# Side-chain swaps in a nanobody against a SUF system regulator

The target was a bacterial SUF system Fe-S cluster assembly regulator, and the binder was a nanobody (VHH) of 120 residues. All structures and outcomes here were predicted by computer, and none was tested at the bench.

Target sequence: MMKISKLTDYAVCILLTIAQKDVKHISAADIAEDTGFPLPTVSKILKALTRKGLVKSVLGAGGGYYLSDDIANFSVADAVVAMEGEIQLTSCVDGCCETCDYTDTCLVEGKWDHVNNAVISALKSVKLVDLVGQ

Starting design: QLQLQESGPGLVKPSETLSLTCTVSKGSIKLILFLWSWIRQPPGKGLEWIGHIDYKGNANYNPSLKNRVTISVDTSKNQFSLKLSSVTAADTAVYYCARSRYYEPDIDSRGQGTLVTVSS

This is the structural model for those sequences.
Amino acid sequence: MMKISKLTDYAVCILLTIAQKDVKHISAADIAEDTGFPLPTVSKILKALTRKGLVKSVLGAGGGYYLSDDIANFSVADAVVAMEGEIQLTSCVDGCCETCDYTDTCLVEGKWDHVNNAVISALKSVKLVDLVGQ
Amino acid sequence: QLQLQESGPGLVKPSETLSLTCTVSKGSIKLILFLWSWIRQPPGKGLEWIGHIDYKGNANYNPSLKNRVTISVDTSKNQFSLKLSSVTAADTAVYYCARSRYYEPDIDSRGQGTLVTVSS
Repeated sequence: MMKISKLTDYAVCILLTIAQKDVKHISAADIAEDTGFPLPTVSKILKALTRKGLVKSVLGAGGGYYLSDDIANFSVADAVVAMEGEIQLTSCVDGCCETCDYTDTCLVEGKWDHVNNAVISALKSVKLVDLVGQ
Repeated sequence: QLQLQESGPGLVKPSETLSLTCTVSKGSIKLILFLWSWIRQPPGKGLEWIGHIDYKGNANYNPSLKNRVTISVDTSKNQFSLKLSSVTAADTAVYYCARSRYYEPDIDSRGQGTLVTVSS
């Protein structure tokens, strides 16, 4: 069974919360108040989302965070990459086989790229807005 | 961190309606991605899902209870409630309110629970 990390799950919740609030920017404290997540966890996730370009910050007193784009343009893949890094199912993906001790004897060399790309495409096809009720 | 607190009578007479309220604090019930659930645990048995509701009032119920159960939400009070009609001794249980997400059915937060006994 494949499971997304708890931090990625929370990141999705935080992005959707920012989108719903419909304000110019929102503080980490207000996000924590609304989501019920611990403030340190929210702050850690917002730092990662900012570094990966999914949110932007406003410096200074009264500052906060806002989405870098319309929420409708964000996918599950965007959140996963932001929190987990590149999506790789096996060590035999995107050059990982070159560091694998079994490269000469690998019976599935290169074939895992097709599987990995199919998973990435599936995650890209699911928008964050698809995760909530209509 | 989110806090959920069940309240209501701990003793209900047979054939009457069980009525519980869940008060949500340190979190907002109005968030679109969350579902607000009632679950129960009869003595010596596992957890049973009763139903859930979103903040817009869209509810879904366990088919075995559907004709006796109503869940409602009051976003102005940050509360949601359970009514279970025509109760019997079989409805004696610890009742919990909880939060989950549309895309992930696992409960991410649960109240401490309140024992409701159905007895004369």

Residues are numbered sequentially along each chain, without an antibody numbering scheme.

The starting design sat against a mostly helical patch of the target, chiefly through its CDR1 and CDR3 loops. In CDR1, G27 and S28 made backbone-to-backbone hydrogen bonds with target E33 and D34, respectively, and the backbones of K30 and I32 bonded to target Q20. Binder L31 lay against target D34 and T35, and binder L33 against target C13 and L16.

In CDR3, R99 hydrogen-bonded to the backbone of target T35, R101 formed a salt bridge with target D9, and Y103 hydrogen-bonded to that same aspartate. Binder Y102 rested on target V132 and G133. The nanobody's first two residues also reached the target, at P38 and G36.

1. Swapping Y to L at position 102, in CDR3, decreased predicted affinity relative to the starting design. The tyrosine had covered V132 and G133 near the target's C-terminus, and with leucine the nanobody could not be placed reliably. Leucine is hydrophobic but has no flat ring, so greasiness alone was probably not enough here.

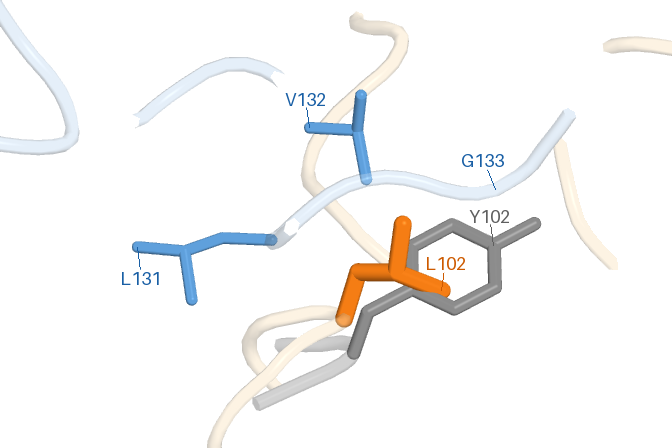
Y to L at position 102, laid onto the earlier design's pose, with the old side chain in gray, the new one in orange and target L131, V132 and G133 in blue. Throughout, dashed lines are the polar contacts of just the one model drawn; the text follows the consensus of the predictions, so the two can differ.

2. Y to R at position 102 was predicted to be deleterious. No dependable binding arrangement emerged. Arginine is long, flexible and charged, which may make it a poor substitute for a ring lying on the uncharged target residues V132 and G133.

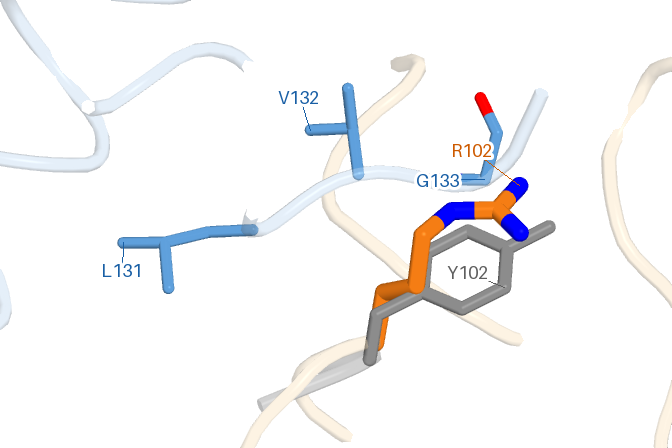
Y to R at position 102, overlaid on the earlier pose beside target L131, V132 and G133.

3. In CDR1, G to P at position 27 gave a predicted loss. The glycine had bonded to the backbone of target E33, whereas the proline variant's position on the target was uncertain. Proline has no backbone NH and restricts how a loop can bend, and either feature could have disturbed this close approach of the two chains.

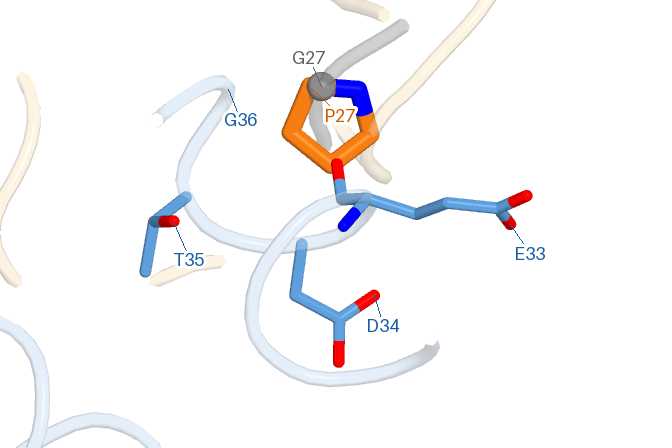
G to P at position 27, with target E33, D34, T35 and G36.

4. With Y to Q at position 102, predicted affinity decreased. The modelled complex was too uncertain to show what glutamine did near target V132 and G133. Hydrophobic, charged and neutral polar replacements had now all fallen short, suggesting that the tyrosine's broad ring mattered.

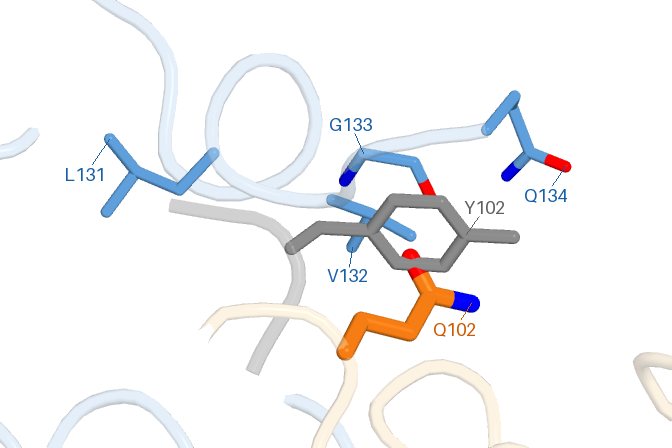
Y to Q at position 102, with target residues L131 to Q134.

5. The CDR3 swap R to K at position 101 was predicted to be neutral. Lysine kept both the salt bridge to target D9 and the contact with target C13, so either positive side chain seemed to serve. Elsewhere, binder E104 came close to the like-charged target D9, and binder Y103 lost touch with target V12. The arginine was retained.

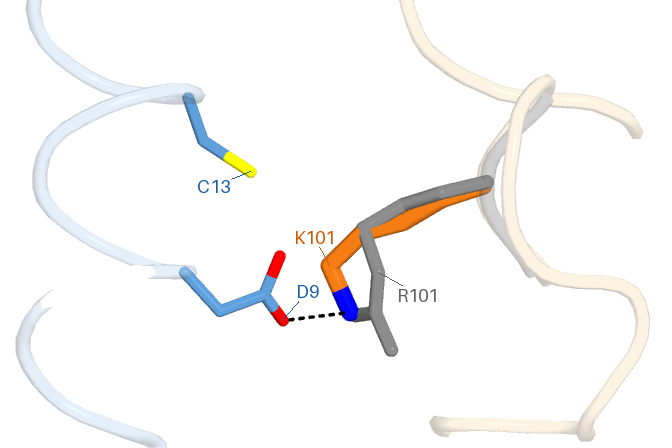
R to K at position 101, with target D9 and C13.

6. Changing S to M at position 28, in CDR1, left predicted affinity about the same. Like serine, methionine lay against target D34 and bonded to it backbone to backbone. That bond needs no particular side chain, which may explain the tolerance. The starting design remained the best design so far.

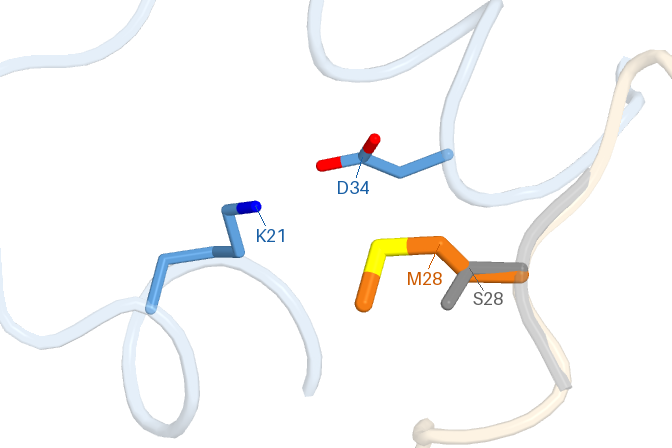
S to M at position 28, with target K21 and D34.

7. R to L at position 101 brought a predicted loss. Leucine cannot form the salt bridge that arginine had made with target D9, and the variant had no trustworthy placement. Taken with the lysine result, this pointed to positive charge as the useful property here.

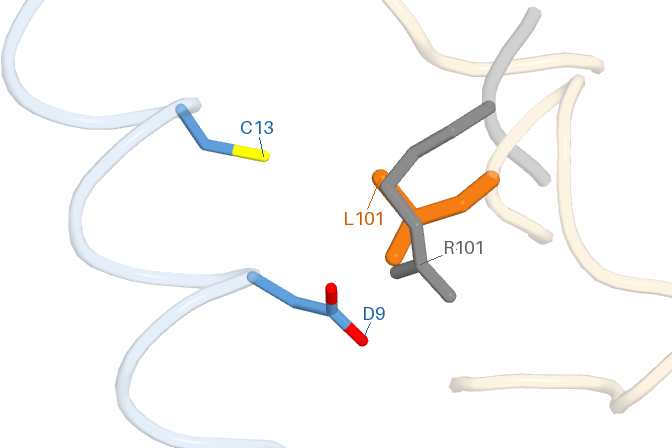
R to L at position 101, with target D9 and C13.

8. Predicted affinity fell with S to Y at position 28. Serine had sat against target D34, but the new contacts could not be read with confidence. Since methionine had been tolerated, length alone was an unlikely cause, and a rigid, bulky ring may simply have been harder to accommodate.

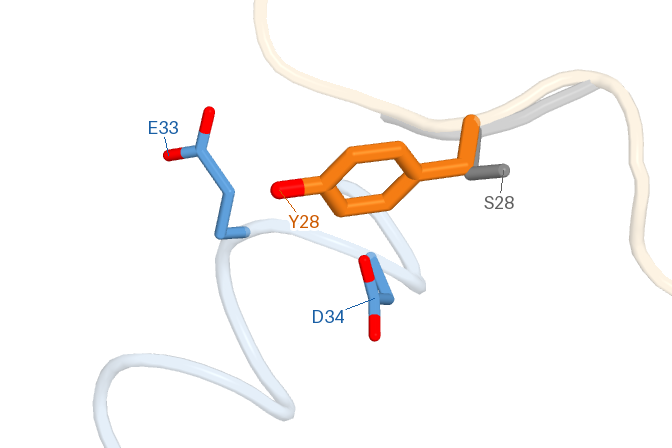
S to Y at position 28, laid onto the earlier pose near target E33 and D34.

9. L to Y at position 33, in CDR1, increased predicted affinity. Tyrosine kept leucine's contacts with target C13 and L16, extended to target V12 and V132, and hydrogen-bonded to target D9. A ring tipped with a hydroxyl plausibly suited this hydrophobic patch with an acid at its edge. Binder F34 also gained contact with target F37, while binder Y103 lost its contact with target V12. This became the best design so far, and Y33 was carried forward.

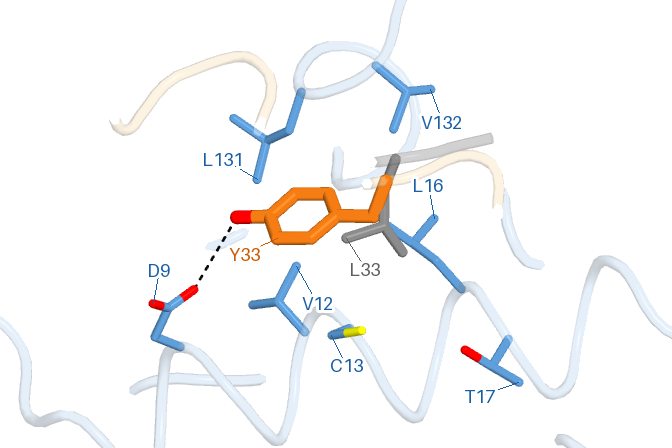
L to Y at position 33, with target D9, V12, C13, L16 and V132.

10. On that new background, G to H at position 27 caused a large predicted loss. The glycine now only grazed target E33, D34 and G36, so lost contacts hardly explained the size of the drop. The variant could not be positioned reliably, perhaps because the histidine ring fitted poorly into this part of CDR1.

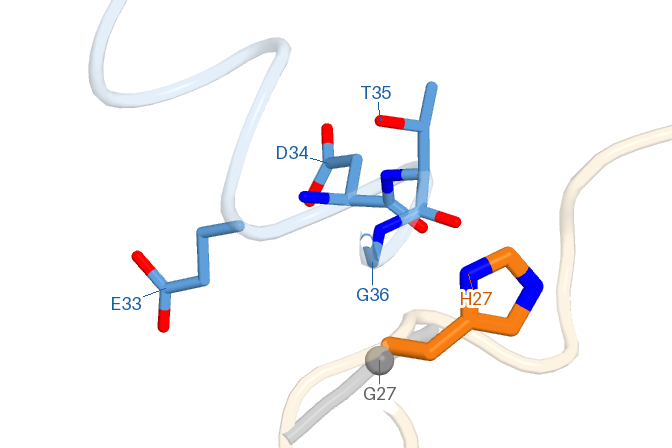
G to H at position 27, with target residues E33 to G36.

11. Swapping L to F at position 31, also in CDR1, was predicted to be strongly deleterious. In the best design so far, this leucine nestled against target T17, D34 and T35. Phenylalanine gave no convincing complex. It is also hydrophobic, so its larger, flatter shape was the likelier problem.

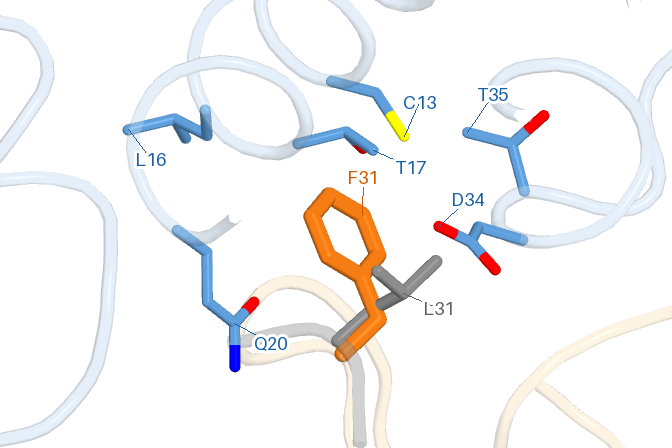
L to F at position 31, with target T17, Q20, D34 and T35.

12. In CDR2, Y to F at position 55 made essentially no difference to predicted affinity. Both rings only brushed target Q20, so the hydroxyl apparently contributed little in this design. The tyrosine stayed.

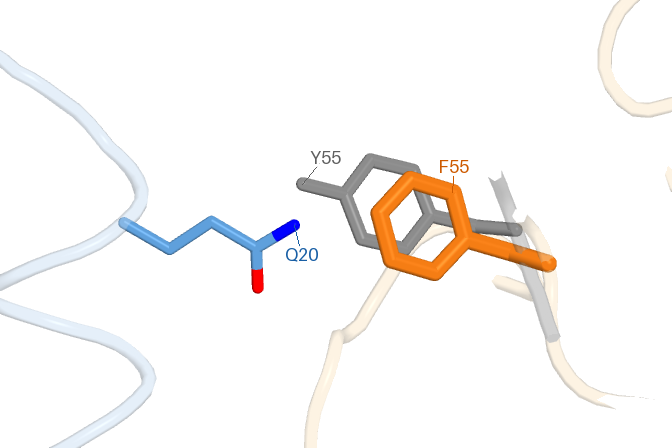
Y to F at position 55, with target Q20.

13. L to S at position 31 sharply decreased predicted affinity. The binding arrangement became uncertain. Serine is small and polar, and probably could not fill the space that leucine had occupied against target T17, D34 and T35.

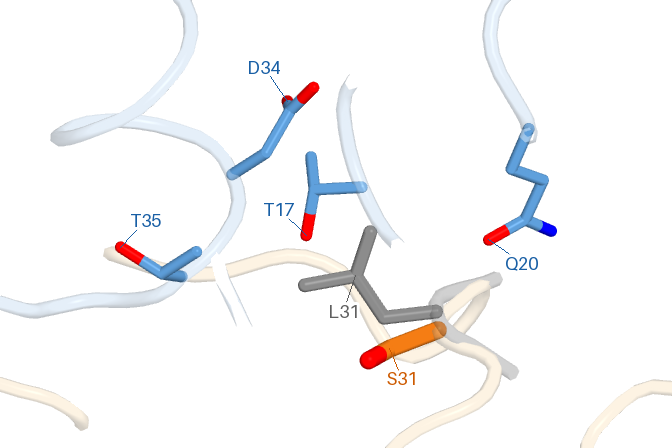
L to S at position 31, overlaid on the earlier pose with target T17, Q20, D34 and T35.

14. G to Q at position 27 was predicted to be neutral. Where glycine had skimmed the surface, glutamine settled against target T35. In exchange, binder R99 lost its bond to the backbone of that threonine, and binder Y33 and F34 lost their respective contacts with target V132 and F37. Glycine was kept, though the position seemed to accept a flexible chain more readily than the rings of proline or histidine.

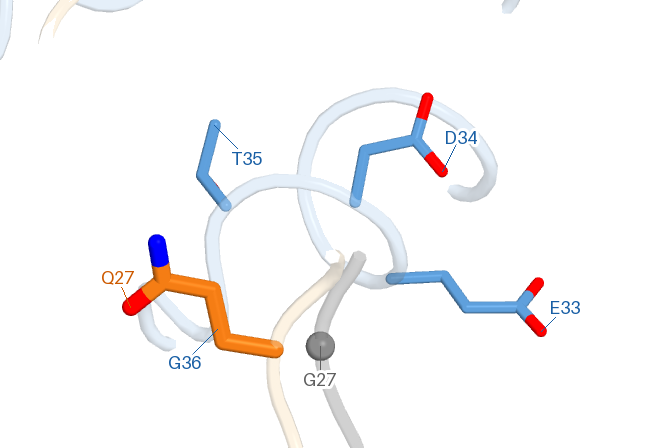
G to Q at position 27, with target E33, D34, T35 and G36.

15. With L to E at position 31, the predicted loss was large. No reliable complex was available to inspect. In leucine's place, glutamate would have brought a negative charge next to target D34, where repulsion and partial burial could both be costly.

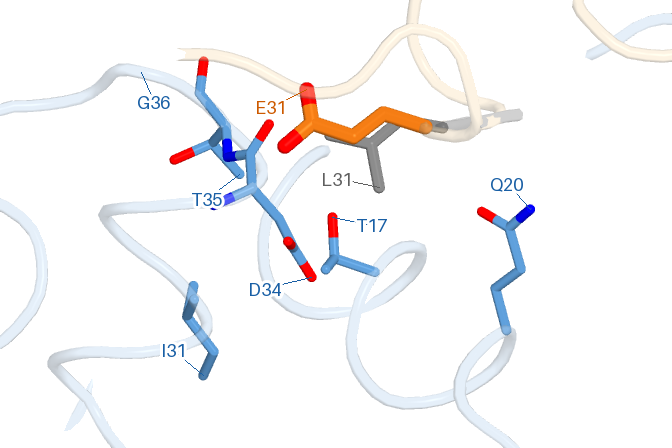
L to E at position 31, laid onto the earlier pose with target T17, Q20, D34 and T35.

16. Y to K at position 33 was predicted to be highly deleterious. The tyrosine had bonded to target D9 while touching target V12, C13, L16 and V132, and the lysine variant found no well-defined seat. Although lysine can pair with an aspartate, it was probably a poor match for the hydrophobic surface that both leucine and tyrosine had covered.

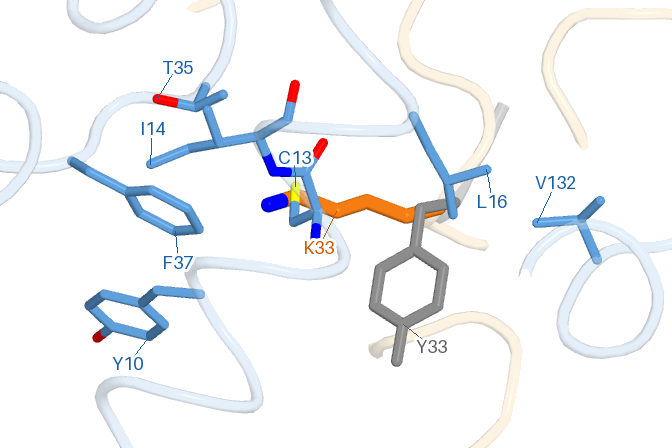
Y to K at position 33, overlaid on the earlier pose with target C13, L16, F37 and V132.

17. In CDR3, R to F at position 99 lowered predicted affinity steeply. Arginine had hydrogen-bonded to the backbone of target T35, which a phenylalanine side chain cannot do, and the variant's placement was doubtful. That bond had also vanished in variant 14 at no evident cost, so arginine's charge or shape may have mattered as well.

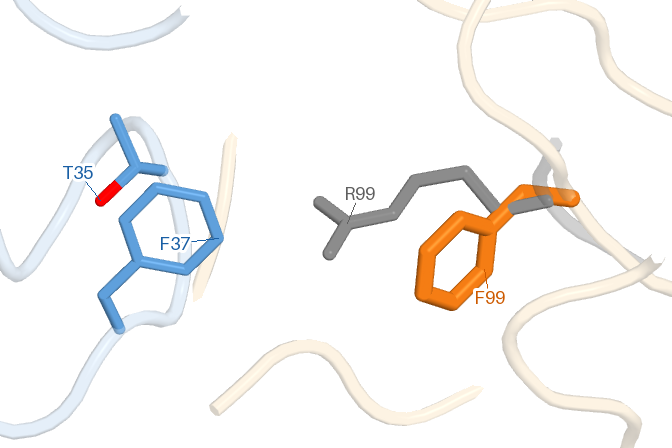
R to F at position 99, with target T35 and F37.

18. L to I at position 31 produced a large predicted gain, and the swap was kept. Leucine had touched target T17, D34 and T35, whereas isoleucine rested only on D34. Binder Y33 gained packing against target D9 and lost it against target V132. These contacts did not explain the gain. Isoleucine is the same size as leucine but branches closer to the backbone, which may have favored a better shape for CDR1.

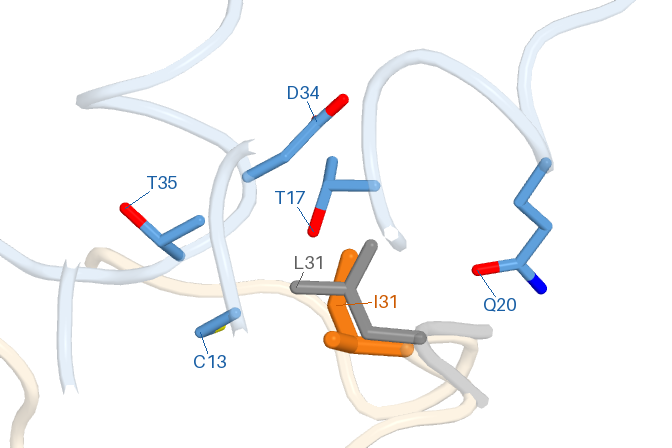
L to I at position 31, with target C13, T17, Q20, D34 and T35.

The best design overall combined L to Y at position 33 with L to I at position 31. Its predicted affinity was far higher than that of the starting design, and its interface was modelled with moderate confidence.

Final design: QLQLQESGPGLVKPSETLSLTCTVSKGSIKIIYFLWSWIRQPPGKGLEWIGHIDYKGNANYNPSLKNRVTISVDTSKNQFSLKLSSVTAADTAVYYCARSRYYEPDIDSRGQGTLVTVSS

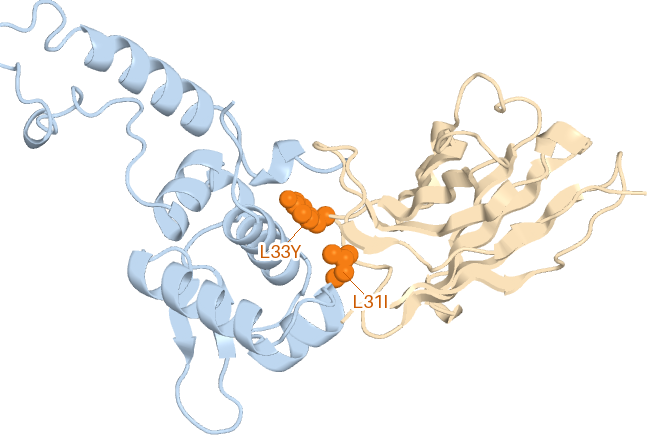
The final complex, with the target in pale blue, the binder in pale orange and the changed side chains, I31 and Y33, as orange spheres.

In the final model, CDR1 and CDR3 carried most of the interface. The CDR1 backbone bonded to target D34 and Q20, and binder Y55 also hydrogen-bonded to Q20. Binder I32 reached target V132, and binder F34 lay against target C13 and F37. Target D9 was a polar hub, engaged by binder Y33, R101 and Y103.

For this target, the predictions favored a medium-sized, branched hydrophobic side chain at binder position 31, with isoleucine well ahead of leucine. At 33 they favored tyrosine, which could cover the target's V12, C13 and L16 while bonding to its D9. In CDR3, they favored keeping arginine at 99, a positive charge at 101 and tyrosine at 102. Binder positions 27 and 28 tolerated flexible glutamine and methionine, respectively, and 55 tolerated phenylalanine, all without predicted benefit. The choices to avoid, by these predictions, were proline or histidine at 27, tyrosine at 28, phenylalanine, serine or glutamate at 31, lysine at 33, phenylalanine at 99, leucine at 101, and leucine, arginine or glutamine at 102.